# Nanobody design against a bacterial DUF2442 domain-containing protein

A lysine on one strand of the target met the starting binder in three ways: through a salt bridge, a backbone hydrogen bond and contact with a phenylalanine. The target was a bacterial DUF2442 domain-containing protein, and the binder a 122-residue nanobody. All structures and binding outcomes here were computed predictions, not measurements.

Target sequence: MFYPRIKDVKPLKDYTLIVAFDNGQIKKYDMRPLIAMPPFDILKDPLLFSMARVEAGGYGISWSDELDLSEYELWEHGELIANADAPPEG

Starting nanobody: QVQLQESGGGLVQPGGSLRLSCAASGFKFNVYDESWVRQAPGEGREWVSDIDYDGSRKYYADSVKGRFTIARDNVKNTLYLLMDSLKSDDTAVYYCARYITFESSGIEVEYWGQGTQVTVSS

Predicted complex (target, then binder):
Amino acid sequence: MFYPRIKDVKPLKDYTLIVAFDNGQIKKYDMRPLIAMPPFDILKDPLLFSMARVEAGGYGISWSDELDLSEYELWEHGELIANADAPPEG
Amino acid sequence: QVQLQESGGGLVQPGGSLRLSCAASGFKFNVYDESWVRQAPGEGREWVSDIDYDGSRKYYADSVKGRFTIARDNVKNTLYLLMDSLKSDDTAVYYCARYITFESSGIEVEYWGQGTQVTVSS
Repeated sequence: MFYPRIKDVKPLKDYTLIVAFDNGQIKKYDMRPLIAMPPFDILKDPLLFSMARVEAGGYGISWSDELDLSEYELWEHGELIANADAPPEG
Repeated sequence: QVQLQESGGGLVQPGGSLRLSCAASGFKFNVYDESWVRQAPGEGREWVSDIDYDGSRKYYADSVKGRFTIARDNVKNTLYLLMDSLKSDDTAVYYCARYITFESSGIEVEYWGQGTQVTVSS
């Protein structure tokens, strides 16, 4: 079973992640539930949150060696907001 | 369908004011940065102003700084350009655009409206 890899990520100040997948879909993911509790609570610091980076191969995003989210989590629980490749087929 | 509909253009005398509106539908407005871009007859497109997705940062071209104000209403899904002290060289078609820019890859997802004509004439 195939699902897309992460191509890029954009952290917003309201702790939303905007995630570009390699199939052209763009999803938003709300980090607020996770940053309410350890271990992600250190990301309440906006500077640290803004440092999100895509891991090699697109299998996740990370803020440090200890703090990451998988592409599976972002794909399955993200909300579709754009599709750059095409409208749905008819 | 994604739509951006500009309105509020028209004919105005030098020194006058106009408020442009851009009504957005068919997408999640509050996650997109927005821009105003204008195109005068025989010219390329000129960037006018940007506003961040939440309205926290606003940027202006030097040619309009101090005279134009960009604003957004994320409840009404509307972008505004308040234009004061208009000059004849502000005559152009004004377009709103939404975009997401990804820093690392340089990927940009953008969509533009149809434009509204502003004419400043004595």

Numbering runs sequentially along each chain rather than by an antibody scheme. Target residues are always marked as such, and all others belong to the nanobody.

At the start, CDR3 lay along target K7 to K10, with F102 also reaching target I18, A20 and I26. CDR1 formed salt bridges with target K10 and E79, while CDR2 met target L12 and K13.

## 1. I100→G

I100→G sharply lowered predicted affinity relative to the starting design, which was retained. In CDR3, I100 had rested against target I18, and with glycine the nanobody could not be placed reliably on the target. Removing the side chain probably cost hydrophobic contact and left the loop too flexible.

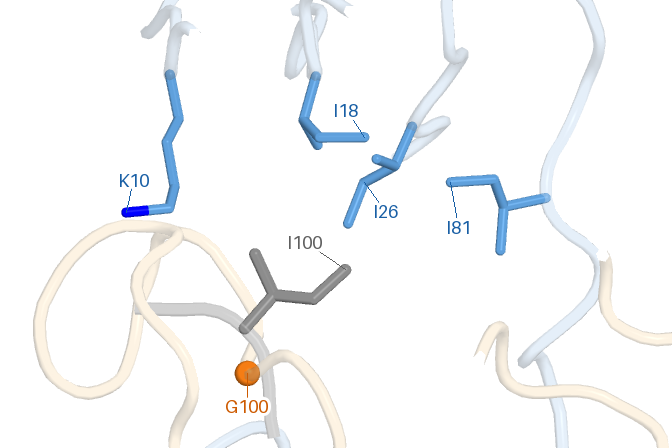
I100→G near target K10, I18, I26 and I81, with the old side chain in gray, the new residue in orange and target residues in blue. Only one of the repeated predictions is pictured each time, with dashes for its possible hydrogen bonds; the description keeps to bonds found in a majority of the models.

## 2. S104→N

Mutant S104→N behaved as an improved binder in the prediction and became the best design so far. This CDR3 serine had only grazed target D8, whereas asparagine hydrogen-bonded to it. The longer, neutral amide plausibly reached the carboxylate more easily.

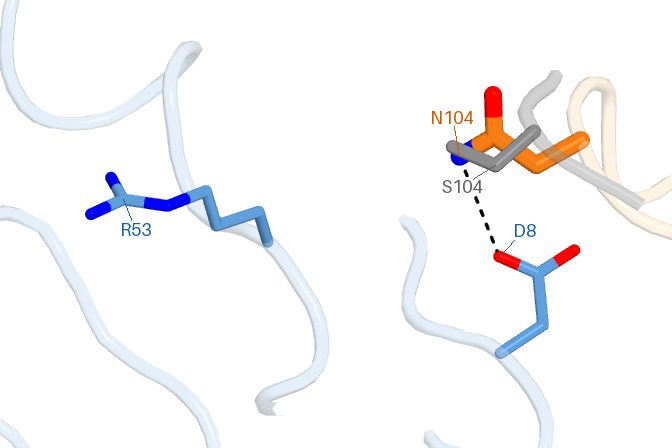
S104→N with target D8 and R53.

## 3. K28→T

With K28→T, predicted binding deteriorated versus the best design so far, and the change was dropped. K28 in CDR1 had no stable contact at this stage, and threonine merely brushed target D14, but the nanobody shifted. Despite new contacts around target L12 to D14, D33 lost its salt bridge to target K10, V31 left target I18, and Y53 left target L12. Those losses likely outweighed the gains.

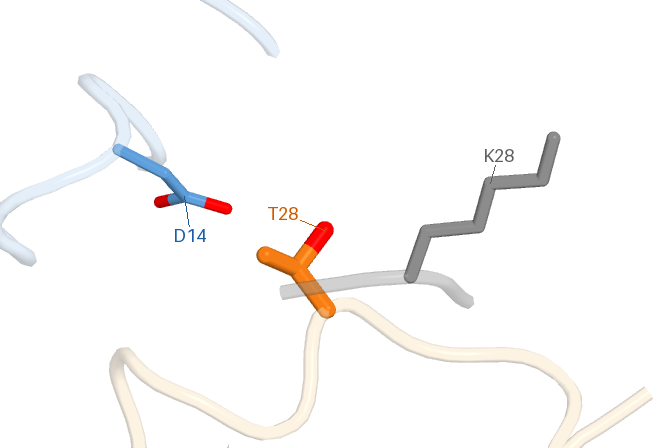
K28→T near target D14, with the old binder laid onto the new pose.

## 4. I100→L

The modeled complex suggested that I100→L tightened binding, and the change was kept. Isoleucine had leaned on target I18, while leucine lightly touched target I18, I26, I81 and A82, and V109 lost contact with target I26. Leucine may have suited the shape of this hydrophobic patch, though the contacts did not clearly explain the gain.

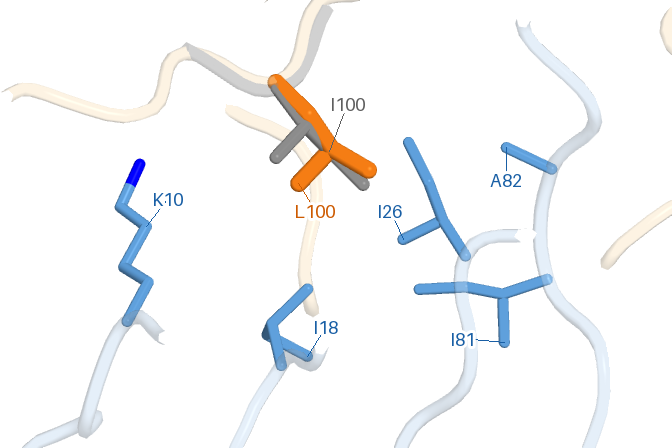
I100→L among target K10, I18, I26, I81 and A82.

## 5. S105→T

In the presence of S105→T, predicted binding appeared diminished, so serine stayed. Both residues sat against target D8 and hydrogen-bonded to it through backbone and side chain. Elsewhere, K28 regained its salt bridge to target E79, and F29 lost contact with target K28. The extra methyl group had no obvious local cost.

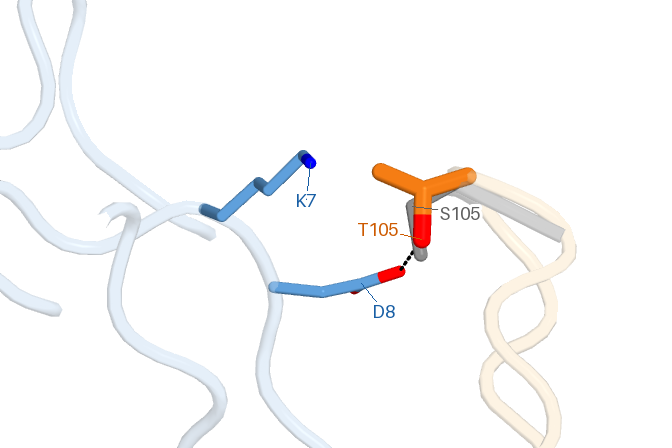
S105→T beside target K7 and D8.

## 6. E108→L

Computed binding improved after E108→L, which was carried forward. The CDR3 glutamate had no lasting partner, but leucine settled against target I26, a nonpolar pairing that probably helped. V109 also gained contact with target A82, and K28 paired with target E79 while nearing the like-charged target K28. F29 lost its contact with target K28, as did I107 with target K7.

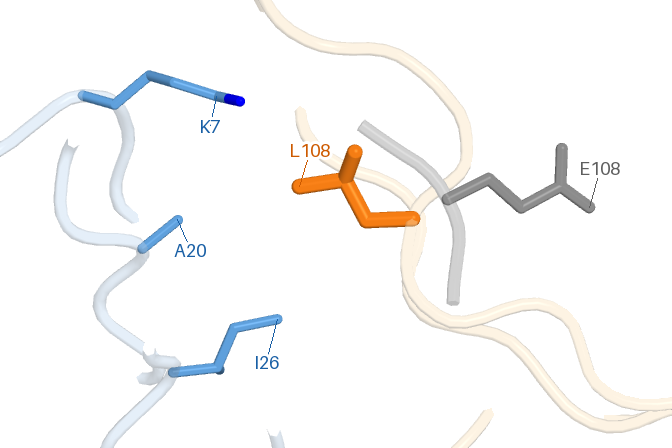
E108→L with target K7, A20 and I26.

## 7. Y53→F and L108→E

Together, Y53→F and L108→E greatly lowered predicted affinity, and neither was kept. In CDR2, phenylalanine lay against target L12, K13 and D14 but lacked tyrosine's hydrogen bond to the backbone of target K13. Restoring glutamate gave up the contact with target I26, and V109 left target A82. Either change could have been responsible.

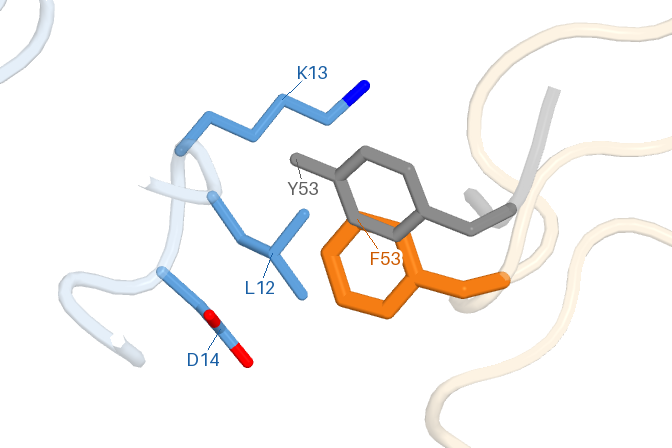
Y53→F beside target L12, K13 and D14.

## 8. S105→T

Mutant S105→T, now made alongside L108, behaved as a compromised binder in the prediction and was set aside. Threonine preserved the hydrogen bonds to target D8 but lost serine's close packing there. Poorer results in both backgrounds suggested that a branched side chain fitted this part of CDR3 less well.

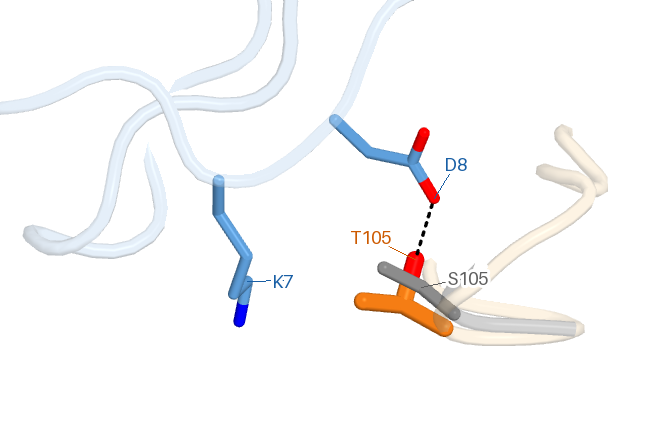
S105→T with target K7 and D8.

## 9. S56→R and N104→S

With S56→R and N104→S, modeled binding weakened versus the best design so far, and both were discarded. In CDR2, arginine replaced a hydrogen bond to target K13 with a contact that brought two positive charges together. S104 still hydrogen-bonded to target D8 but lacked asparagine's packing. Repulsion and the looser fit may both have contributed.

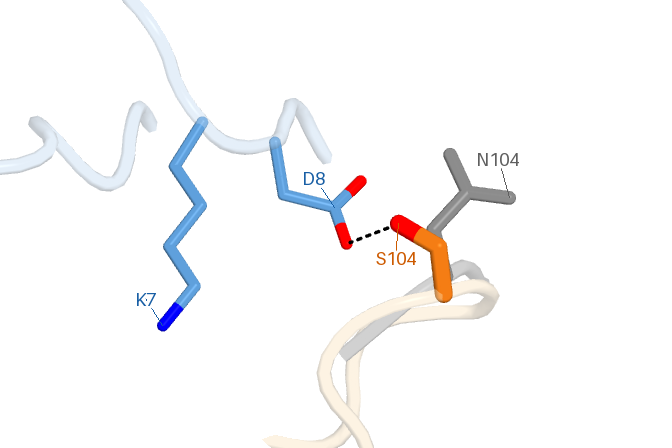
N104→S beside target K7 and D8.

## 10. N104→D

The modeled complex suggested that N104→D loosened binding severely, so asparagine remained. Aspartate kept the backbone hydrogen bond to target D8 but lost the side-chain bond and packing. Since the two residues are nearly the same shape, repulsion between neighboring carboxylates was the likely cause.

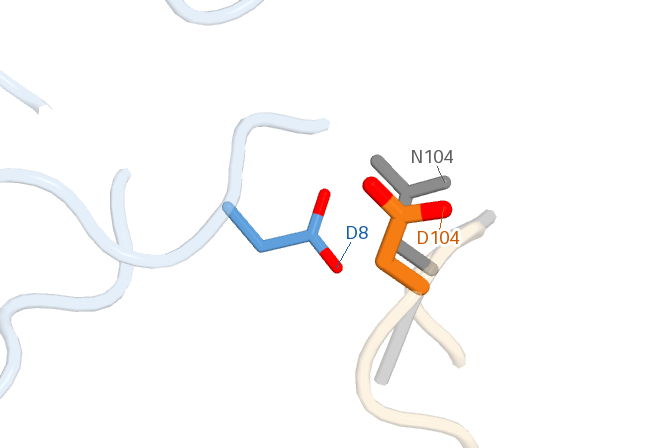
N104→D next to target D8.

## 11. D33→Q

In the presence of D33→Q, predicted binding appeared greatly diminished, and the change was rejected. D33 in CDR1 had formed a salt bridge with target K10, whereas neutral glutamine found no consistent partner. That charge pair seemed to be an anchor of the interface.

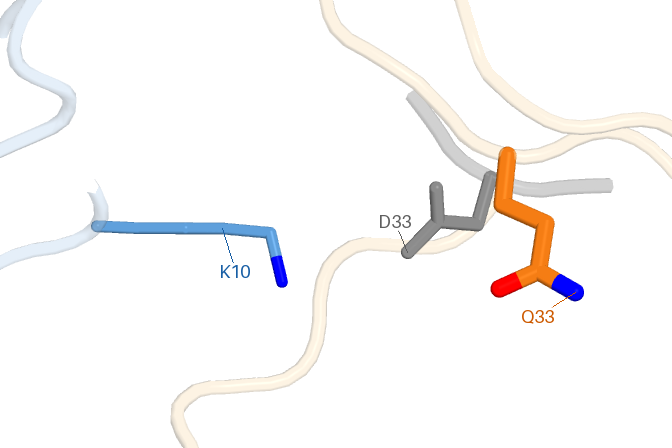
D33→Q near target K10.

## 12. N104→L

Computed binding deteriorated after N104→L, which was not kept. Leucine retained the packing and backbone hydrogen bond with target D8, but its side chain could not donate a hydrogen bond. The penalty was smaller than with aspartate, consistent with losing a bond without adding repulsion.

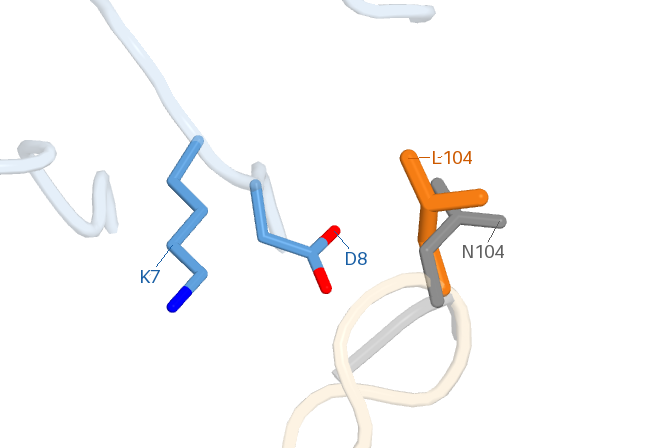
N104→L with target K7 and D8.

## 13. F29→D and S56→T

The pair F29→D and S56→T raised predicted affinity, giving a new best design so far. F29 in CDR1 had no persistent contact by then, while aspartate lay against target K28 and formed a salt bridge with it, despite the nearby target E79. The nanobody's K28 also ceased to crowd target K28, although Y32 lost a hydrogen bond to the backbone of target I81. T56 bonded to target K13 as serine had. The new charge pair offered a plausible explanation, but this mutant alone could not separate the changes.

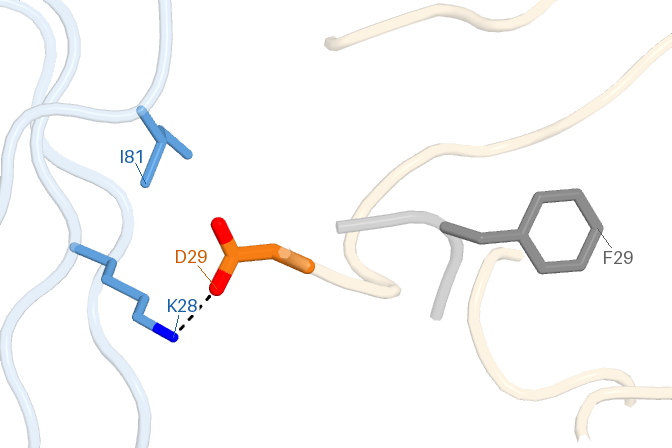
F29→D near target K28 and I81, with the old binder laid onto the new pose.

## 14. Y53→W and F102→M

The mutant carrying Y53→W and F102→M behaved as a much poorer binder in the prediction and was dropped. Tryptophan touched target L12 and D14 but lost the hydrogen bond to the backbone of target K13. In CDR3, methionine kept phenylalanine's contacts except target I26. L100 and L108 both gained contact with that residue, apparently without compensating. The loss could not be assigned to either change alone.

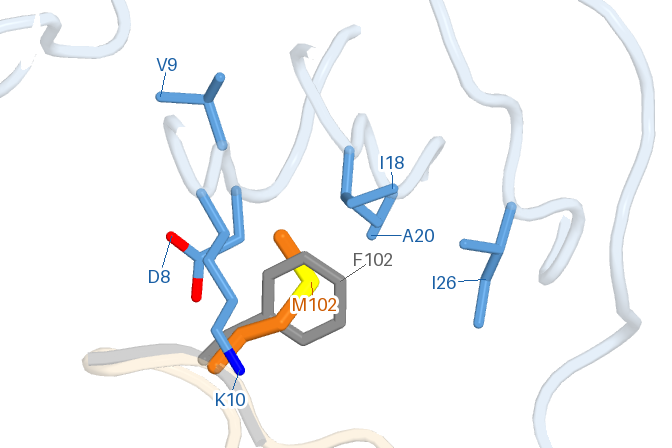
F102→M among target D8, V9, K10, I18, A20 and I26.

## 15. Y53→F and E110→K

With Y53→F and E110→K, predicted binding fell far below that of the best design so far, and neither was retained. Phenylalanine stayed against target L12 but lost the bond to the backbone of target K13, and T56 lost its own bond to that lysine. Position 110 in CDR3 made no stable contact with either side chain. This pointed toward the missing hydroxyl, though an indirect effect of the charge reversal remained possible.

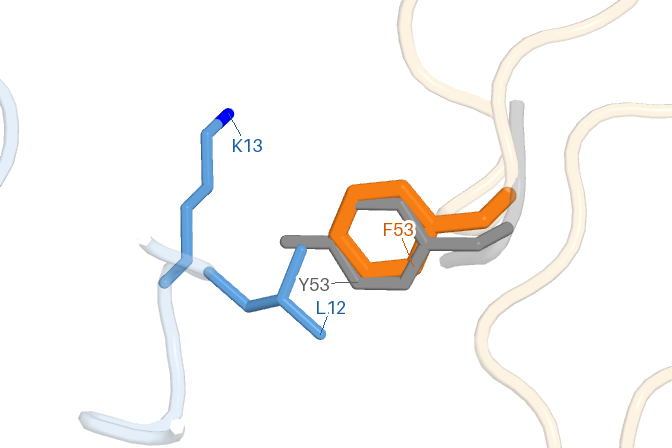
Y53→F with target L12 and K13.

## 16. T56→S

The modeled complex suggested that T56→S left binding essentially unchanged, and threonine stayed. Both side chains offered a hydroxyl to target K13. This reversal implied that F29→D had supplied most of the gain in mutant 13.

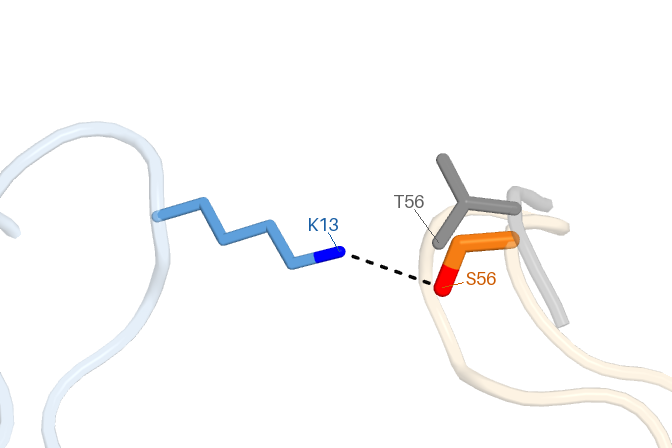
T56→S beside target K13.

## The best design and what the target favored

The best design overall was mutant 13, carrying F29→D, S56→T, I100→L, S104→N and E108→L. It was predicted to bind far better than the starting nanobody, with a confidently modeled interface.

Final nanobody: QVQLQESGGGLVQPGGSLRLSCAASGFKDNVYDESWVRQAPGEGREWVSDIDYDGTRKYYADSVKGRFTIARDNVKNTLYLLMDSLKSDDTAVYYCARYLTFENSGILVEYWGQGTQVTVSS

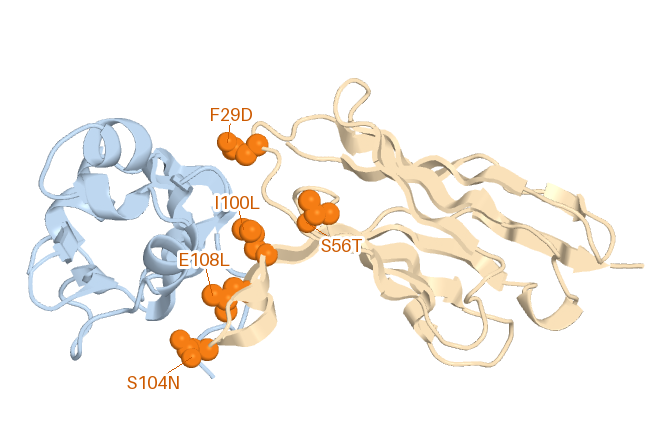
The whole final complex, with the target in pale blue, the binder in pale orange and side chains that differ from the start as orange spheres.

The predictions favored acidic side chains facing the target's lysines: D33 at target K10 and D29 at target K28. D54 also paired with target K13, though it was never varied. Target D8 was best served by neutral hydrogen-bond donors, asparagine at 104 and serine at 105, while serine and threonine served about equally at 56.

Around target I18 and I26, the predictions favored leucine at 100 and 108, although neither held a firm contact in the final model. F102 spanned this patch, and Y53 joined packing on target L12 with a bond to the backbone of target K13. Both aromatics looked worth preserving, with the caveat that they were only changed in double mutants.

The predictions argued most strongly against glycine at 100, a negative charge at 104 and loss of the acid at 33. They also disfavored threonine at 28 or 105, leucine at 104 and, less certainly, a positive charge at 56 beside target K13.